The target is the Hypervirulence associated protein TUDOR domain-containing protein from Saccharomonospora xinjiangensis.

Target sequence (residues unprefixed): MTEFKKGDRVRWDAGNQSSVGTVEEKITSETRAAGRTVRASEEHPQYLVRSEKTGRTAVHHPDKLHKAD

Starting antibody Fv (heavy chain H: and light chain L:, each numbered sequentially): VH: QVQLQQSGTELMRPGASVKISCKAFGYTSTSGLMNWMKQRPGQGLDWIGYIITYSDYTTNNRKFKGKATLTVDRSSSTAYMELSSLTSEDSAVYYCARDDIASDAMAYWGQGTLVTVSA VL: DIVLTQSPTYLAVSLGQRATISCRASESVYEGGDDFLHWYQQKPGQPPKLLIYRASNLESGIPARFSGSGSRTDFTLTINPVETDDVATYYCQQFYDAPRTFGSGTKLEIK

Predicted structure:
């Protein structure tokens, strides 16, 4: 149900803070991103997102991401 | 591999504005973040800001607030930086650079654009 | 703003010896198991080239004689052995927080 595409503006929680950024990539296989090895699959995809405020990337499961206005 | 090609040398008068281009070739979507840097002769590097190319969101170093405006034309894979109200302090080489998603480091750099502002 | 202080400003090293370049951050750049600090090499007339990312990771295509170490506020770039191709200026750079900042640079020469 929840699926994101490159360029979507999204919001997620990071620690005690809320972050806003942009979806850069859907990750569907083991790959290097955001400084680590990400273990994703077609069945369990994850999303590379980039924070507007810091420019840093993070990788999140789709259930942790929400469309932002 | 991403390759970045910047526009050529600019010889400018004080008070004018200049717009520098940075065109991406190859894997243009390895990162959605384009950085710009300033380097005066014999000096270090100042980070001007970045633009998130998919959302047009920009963040500028406050040193360059009102000086530099960052934009992108996605149809041509070209990023732009406009420098306004030029003074001799703006004479420098300007670089564009793109982050790599594996490292979050500026792995791809343009060749630089020399801007000279005559006194 | 996070200030990066490099030392020495100038470094002369004999061919085949070890060069050590220091970068000290005014506040920790560590979060979540990572140090958000990179090292670049810049030769005259060229853009910087990425050498080491996230303190200690060697960028693809960079010779193994380059290495990075350190954490939080204290970082070191090591070149061992130094070769003639290494004559350049070296910069550390942090991306922990905006604005992104560079160290003042260390110019390496062969003596």
């Amino acid at each position: 149900m929840t699926e994101f595409k490159k360029g979507d503006r999204v919001r997620w929680d990071a620690g005690n803070q809320s972050s806003v950024g942009t979806v850069e990539e859907k990750i569907t296989s083991e790959t290097r991103a955001a400084g680590r090895t990400v273990r994703a699959s077609e069945e369990h995809p994850q999303y590379l997102v980039r924070s507007e405020k810091t420019g840093r990337t993070a990788v999140h499961h789709p259930d942790k991401l929400h469309k932002a206005d | 591999q991403v390759q970045l090609q910047q526009s050529g040398t600019e010889l400018m008068r004080p008070g004018a504005s200049v717009k520098i281009s940075c065109k991406a070739f190859g894997y243009t979507s390895t990162s959605g973040l384009m950085n710009w840097m300033k380097q005066r002769p014999g000096q270090g590097l100042d980070w001007i800001g970045y633009i998130i190319t998919y959302s047009d969101y920009t963040t500028n170093n406050r040193k360059f607030k009102g000086k530099a405006t960052l934009t992108v034309d996605r149809s041509s894979s070209t990023a732009y930086m406009e420098l306004s109200s030029l003074t001799s302090e703006d004479s420098a080489v300007y670089y564009c650079a793109r982050d790599d998603i594996a490292s979050d480091a500026m792995a791809y750099w343009g060749q630089g654009t020399l801007v000279t502002v005559s006194a | 703003d996070i200030v990066l202080t490099q030392s020495p400003t100038y470094l002369a090293v004999s061919l085949g010896q070890r060069a050590t370049i220091s970068c000290r951050a005014s506040e920790s750049v560590y979060e979540g198991g990572d140090d958000f600090l990179h090292w670049y090499q810049q030769k005259p007339g060229q853009p910087p080239k990425l050498l080491i990312y996230r303190a200690s990771n060697l960028e693809s295509g960079i010779p193994a004689r380059f290495s990075g170490s350190g954490s939080r506020t204290d970082f070191t770039l090591t070149i061992n052995p130094v070769e003639t191709d290494d004559v350049a200026t070296y910069y550390c750079q942090q991306f922990y927080d905006a604005p992104r900042t560079f160290g003042s640079g260390t110019k390496l020469e062969i003596k």

All structures and outcomes here are computed predictions, not laboratory measurements.

The first mutant is H:Y50I/L:R54N. In CDR-H2, H:Y50 hydrogen-bonds to the backbone of E52 and G55 and lies against T54 and G55, while L:R54 in CDR-L2 touches G35. The double mutation severely compromises predicted affinity. No reliable pose emerges; losing the tyrosine's hold on the target loop is a plausible cause, but either change could contribute.

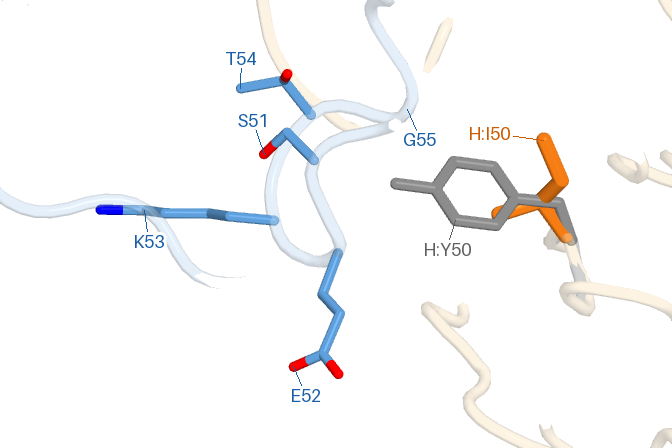
H:Y50I laid onto the earlier pose near E52, T54 and G55, with the old side chain gray, the new one orange and target residues blue. In every panel, a dashed line is a polar contact in that particular model; the discussion ignores those that don't recur across predictions.

H:A102V alters a CDR-H3 alanine that touches R32 and forms a backbone hydrogen bond with G35. The short version: likely better binding, making this the best design so far. Valine keeps both contacts and may cover the aliphatic part of R32 more fully. Elsewhere, H:I52 gains contact with R50, and H:S55 with T22.

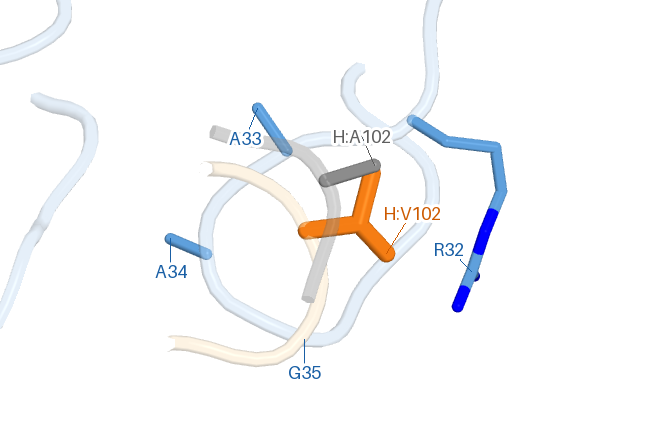
H:A102V beside R32, A33, A34 and G35.

H:Y57W/H:D104A replaces a CDR-H2 tyrosine resting on E52 and a CDR-H3 aspartate that salt-bridges R50, touches R56 and hydrogen-bonds to T57. Predicted binding afterwards is much weaker. The complex has no dependable pose. Alanine cannot supply the aspartate's polar bonds, a likely cost, although the larger tryptophan may also interfere.

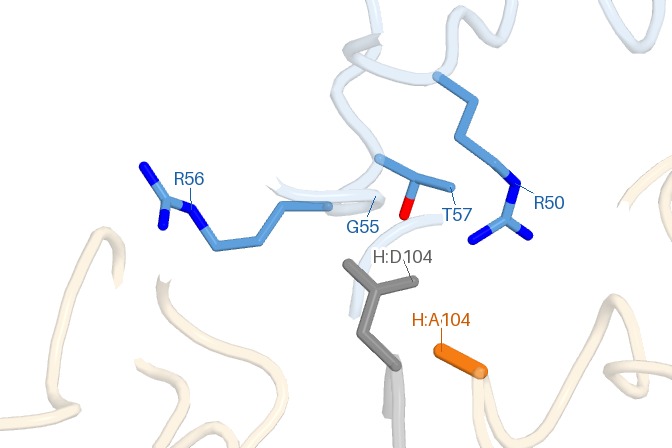
H:D104A near R50, R56 and T57.

H:I52V shortens a CDR-H2 side chain that sits against R50 and E52. In summary, it is a predicted setback. Valine makes no lasting target contact, and H:S55 loses its hold on T22, suggesting that isoleucine's extra reach helps seat this loop.

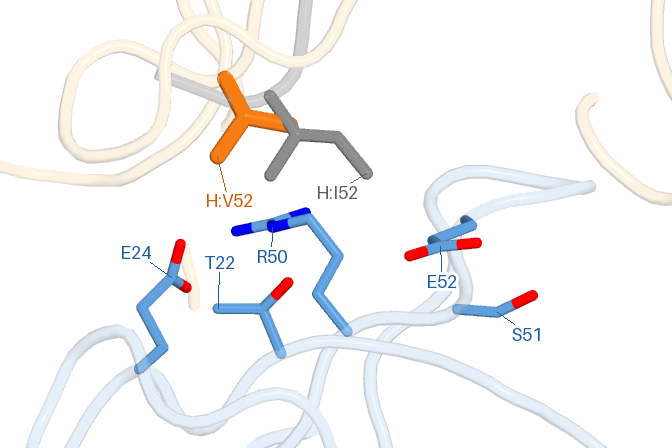
H:I52V with T22, R50 and E52.

H:M34I changes a CDR-H1 residue with no persistent target contact. The mutation boosts predicted affinity and is carried forward. Isoleucine makes no stable contact either, so the contacts do not explain the gain.

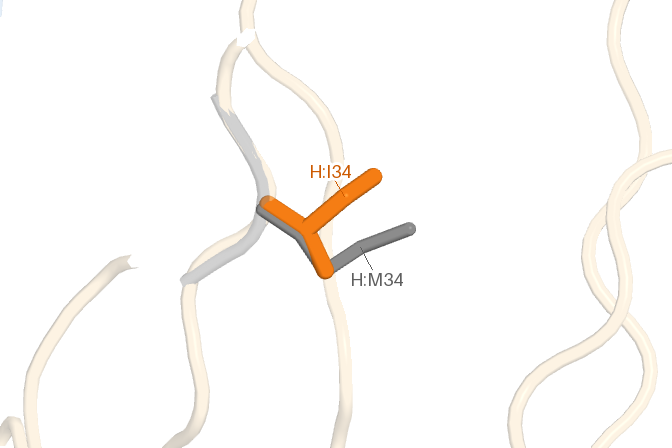
H:M34I, with no target residue close enough to draw.

L:F36E puts an acid in place of the CDR-L1 ring that lies against R56. The short version: likely worse binding. Glutamate still touches R56 but forms no salt bridge, and L:R54 loses G35. With L:E31 already supplying a countercharge, R56 may be better served by an aromatic face.

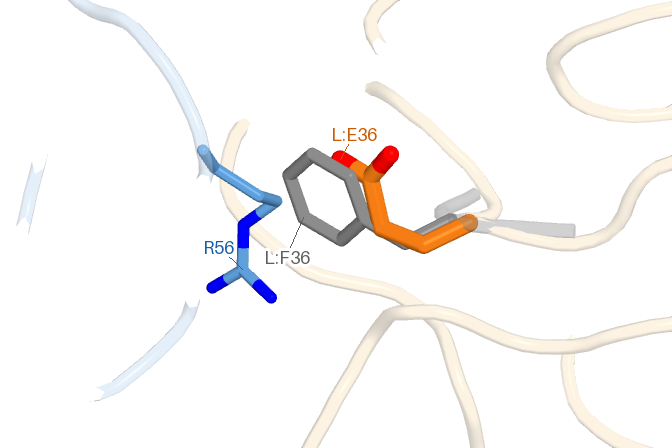
L:F36E next to R56.

H:L33W enlarges a CDR-H1 leucine nestled against R50 and G55. Binding after this mutation is predicted to be far weaker. Tryptophan touches the same residues, but H:Y50 loses its packing against T54 and G55 and its hydrogen bond to G55. The bulky ring probably crowds the tyrosine out of position.

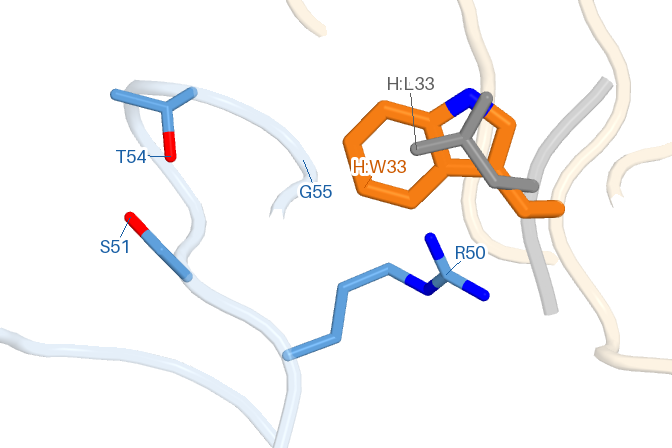
H:L33W near R50, T54 and G55.

H:Y50A/L:D97S removes the tyrosine that now hydrogen-bonds along the backbone from E52 to G55, together with a CDR-L3 aspartate that only grazes T54 and R56. Summary for the pair: a predicted setback. Alanine falls short of the target, and serine merely brushes R56. The missing tyrosine is the likelier cause, and new contacts from H:T59 and L:F95 apparently do not compensate.

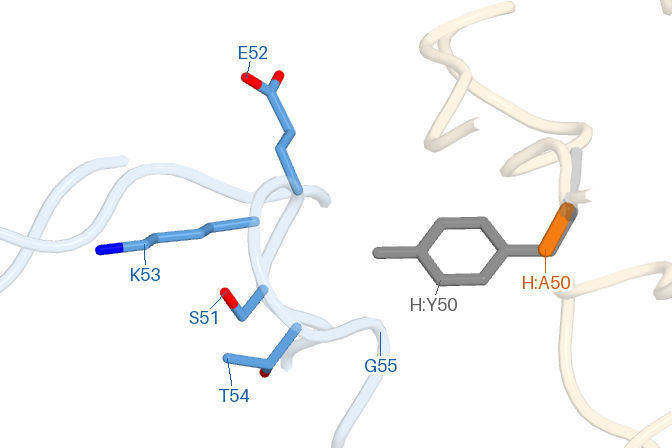
H:Y50A beside the target stretch from S51 to G55.

H:D104N neutralizes the aspartate that pairs with R50 and hydrogen-bonds to T57. The mutation compromises modelled affinity. Asparagine keeps the T57 hydrogen bonds but loses the salt bridge and the packing against R56 and T57, while L:R100 now sits near the similarly positive R50. Because the shape hardly changes, the negative charge appears to matter.

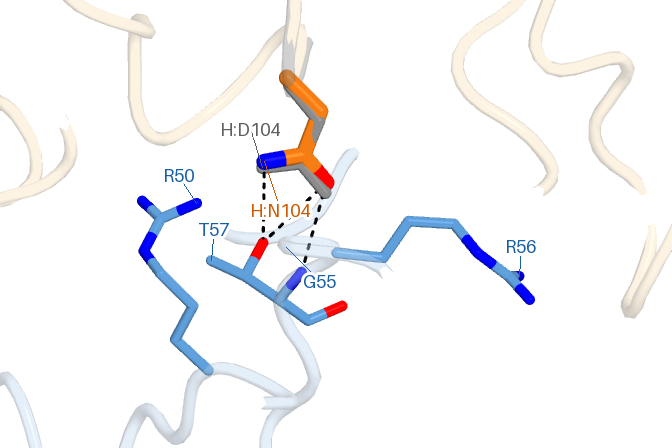
H:D104N with R50, R56 and T57.

L:F95I exchanges a CDR-L3 ring touching R56 for a branched aliphatic side chain. The short version: likely better binding, and the mutation is kept. Isoleucine preserves the contact and adds a hydrogen bond from its own backbone to R56, perhaps because the smaller side chain lets the loop settle closer.

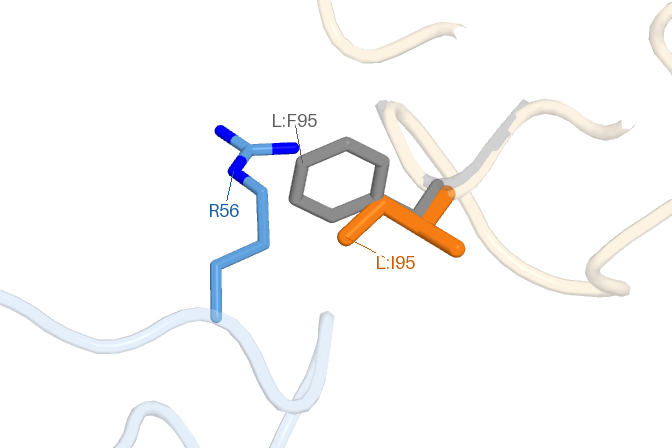
L:F95I beside R56.

H:Y50R/L:Y96N replaces the tyrosine holding the E52 to G55 backbone and a CDR-L3 tyrosine whose backbone bonds to R56. Binding is expected to be much weaker. Arginine keeps the bonds to E52, K53 and T54 but loses G55. Asparagine still bonds to R56, yet the bonds from L:I95 to R56 and L:R100 to T54 disappear. Either mutation could be unsettling this shared network.

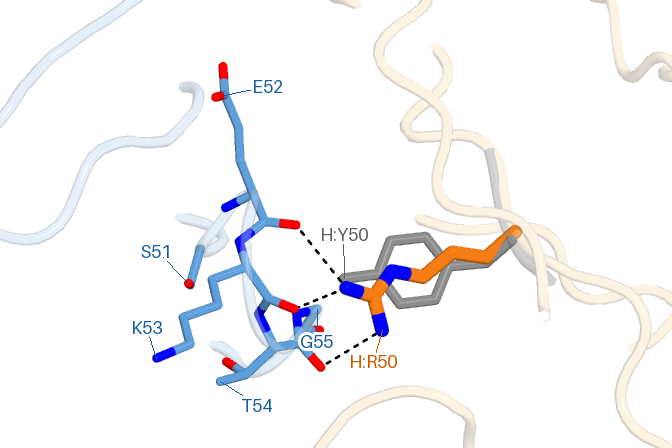
H:Y50R near E52, K53, T54 and G55.

L:R100W changes a CDR-L3 arginine that hydrogen-bonds to the T54 backbone. In summary, the prediction is a setback. Tryptophan keeps that bond and adds contact with G55, but H:Y50 loses its own bond to T54. The extra bulk may again disturb the tyrosine.

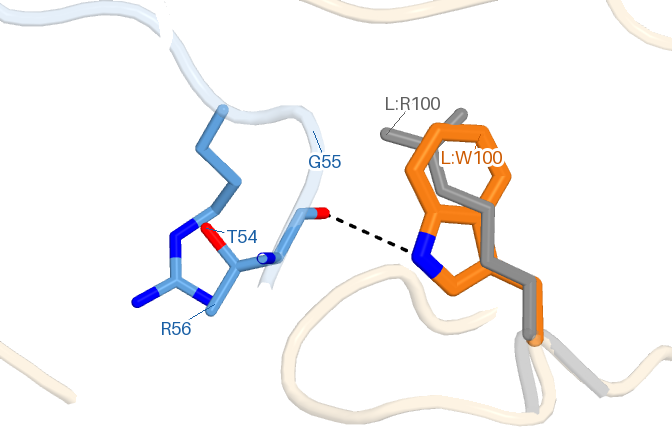
L:R100W with T54, G55 and R56.

H:Y54L/L:D97S replaces a CDR-H2 tyrosine that bonds to K6 and touches K6 and E24, plus the aspartate at the fringe of R56. The pair boosts predicted affinity, and both mutations join the best design so far. Leucine gives up the hydrogen bond but contacts G7 as well as K6 and E24, while serine stays peripheral. A closer leucine fit is plausible, though neither mutation is tested alone.

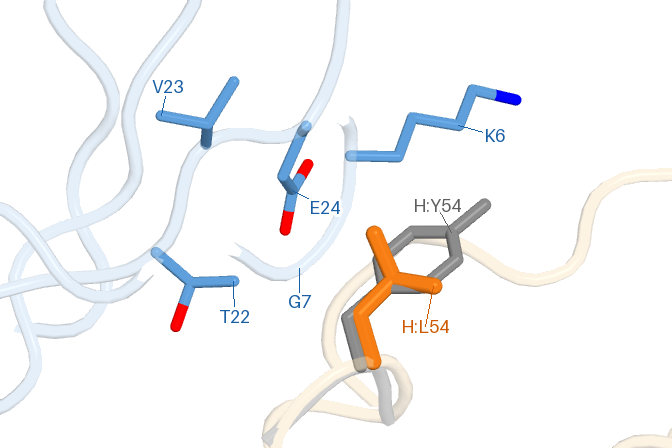
H:Y54L near K6, G7 and E24.

H:I101F enlarges a CDR-H3 residue that touches L48 and pairs backbone to backbone with A34. The short version: likely no real change, so isoleucine stays. Phenylalanine retains both interactions and adds contact with A33 and a backbone bond to T57, while H:L54 loses E24. The gains and losses may roughly cancel.

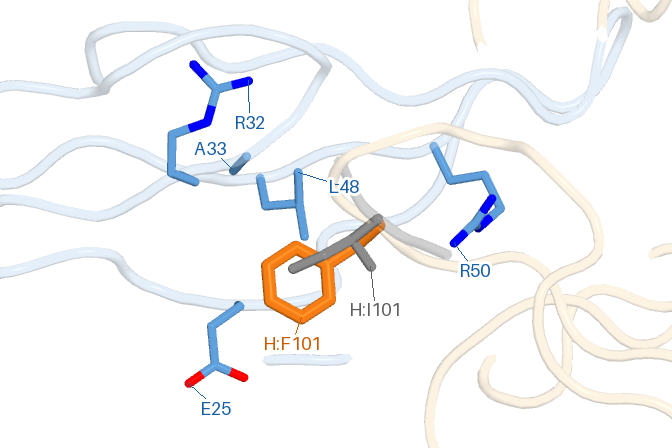
H:I101F beside R32, A33 and L48.

H:Y50N puts a short amide in place of the tyrosine that bonds along the E52 to G55 backbone and covers T54 and G55. Predicted binding is far weaker. No trustworthy pose is found. This single mutation shows that the tyrosine itself matters, presumably because a hydrogen-bonding group needs the ring's reach and surface to engage this loop.

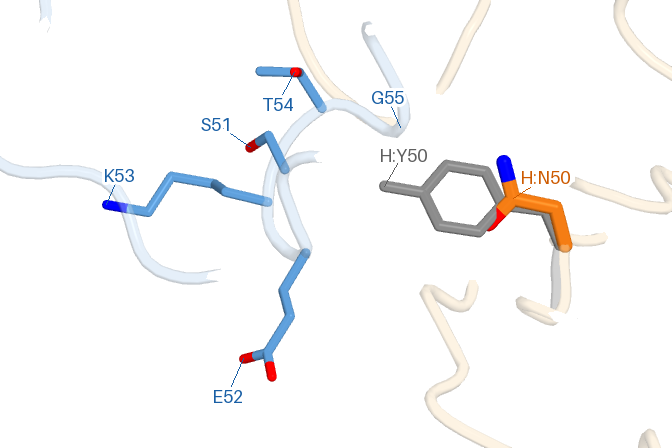
H:Y50N laid onto the earlier pose, beside S51 to G55.

H:I52W/L:R100Y replaces the isoleucine against R50 and E52 and the arginine bonded to the T54 backbone. Summary for the pair: a large predicted setback. Tryptophan spreads onto T22, E24 and S51 and bonds to E24, and the new tyrosine keeps the T54 bond. However, H:Y50 loses its bonds to K53 and T54 and its packing against T54, which may outweigh the added contacts. Either mutation could be responsible.

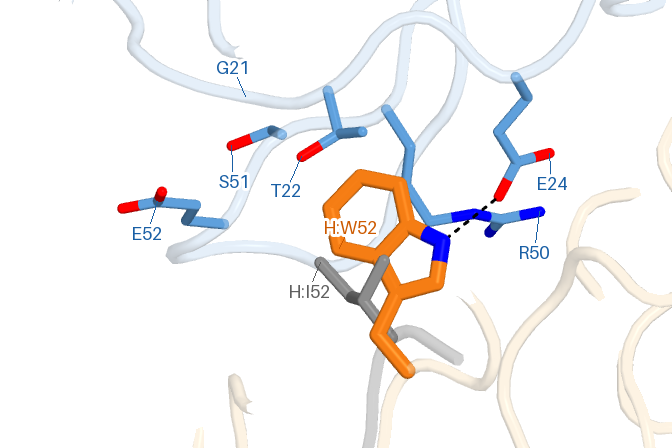
H:I52W among T22, E24, R50, S51 and E52.

L:Y96H alters the CDR-L3 residue whose backbone hydrogen-bonds to R56. The mutation leaves predicted affinity about the same and is not carried forward. Histidine makes the same bond, as expected for an interaction that does not use the side chain.

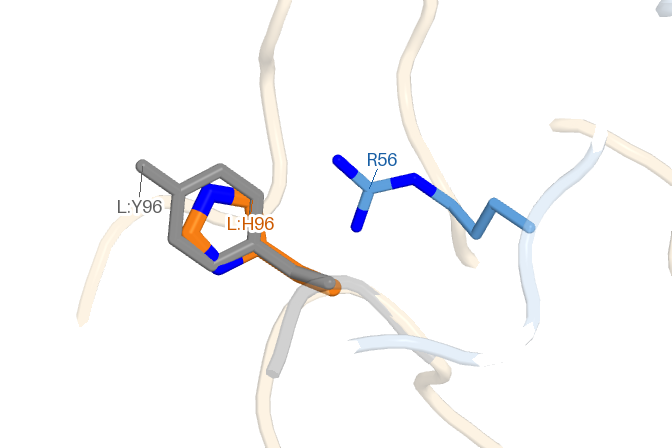
L:Y96H next to R56.

The best design overall carries H:M34I/H:Y54L/H:A102V/L:F95I/L:D97S and is predicted to bind far better than the starting antibody, with a confidently modelled interface.

Final sequence: VH: QVQLQQSGTELMRPGASVKISCKAFGYTSTSGLINWMKQRPGQGLDWIGYIITLSDYTTNNRKFKGKATLTVDRSSSTAYMELSSLTSEDSAVYYCARDDIVSDAMAYWGQGTLVTVSA VL: DIVLTQSPTYLAVSLGQRATISCRASESVYEGGDDFLHWYQQKPGQPPKLLIYRASNLESGIPARFSGSGSRTDFTLTINPVETDDVATYYCQQIYSAPRTFGSGTKLEIK

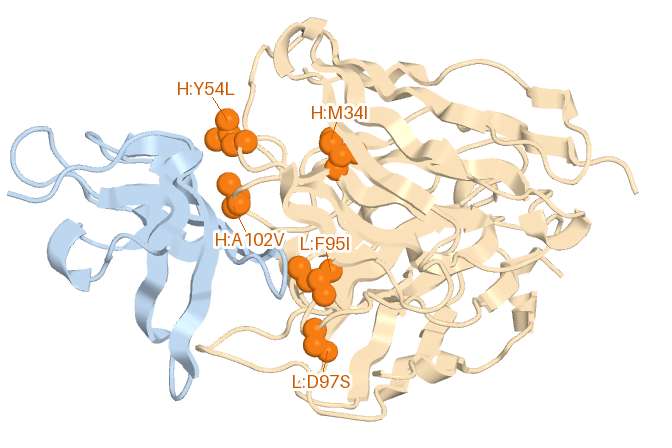
The final complex, with the target pale blue, the binder pale orange and side chains that differ from the start as orange spheres.

The predictions favor a binder built around the target stretch from R50 to T57. They favor tyrosine at H:50, bonding to the backbone from E52 to G55; every mutant that replaces it fares worse. Aspartate is preferred to asparagine at H:104, where it bonds to T57 and offers a negative charge near R50, although that salt bridge is not among the final contacts. R56 is best met by the acid L:E31, the aromatic L:F36 and the backbones of L:I95 and L:Y96.

Around this core, the predictions favor medium-sized aliphatic side chains: leucine at H:33, isoleucine at H:52 and L:95, and valine at H:102. Isoleucine at H:34 helps without steady contact, and leucine at H:54 is supported only together with serine at L:97. H:101 tolerates phenylalanine and L:96 histidine, each keeping its backbone bond. The changes to avoid are shortening H:I52, neutralizing H:D104, trading L:F36 for an acid, and introducing large aromatics at H:33, L:100 or possibly H:52, which coincide with a looser hold by H:Y50.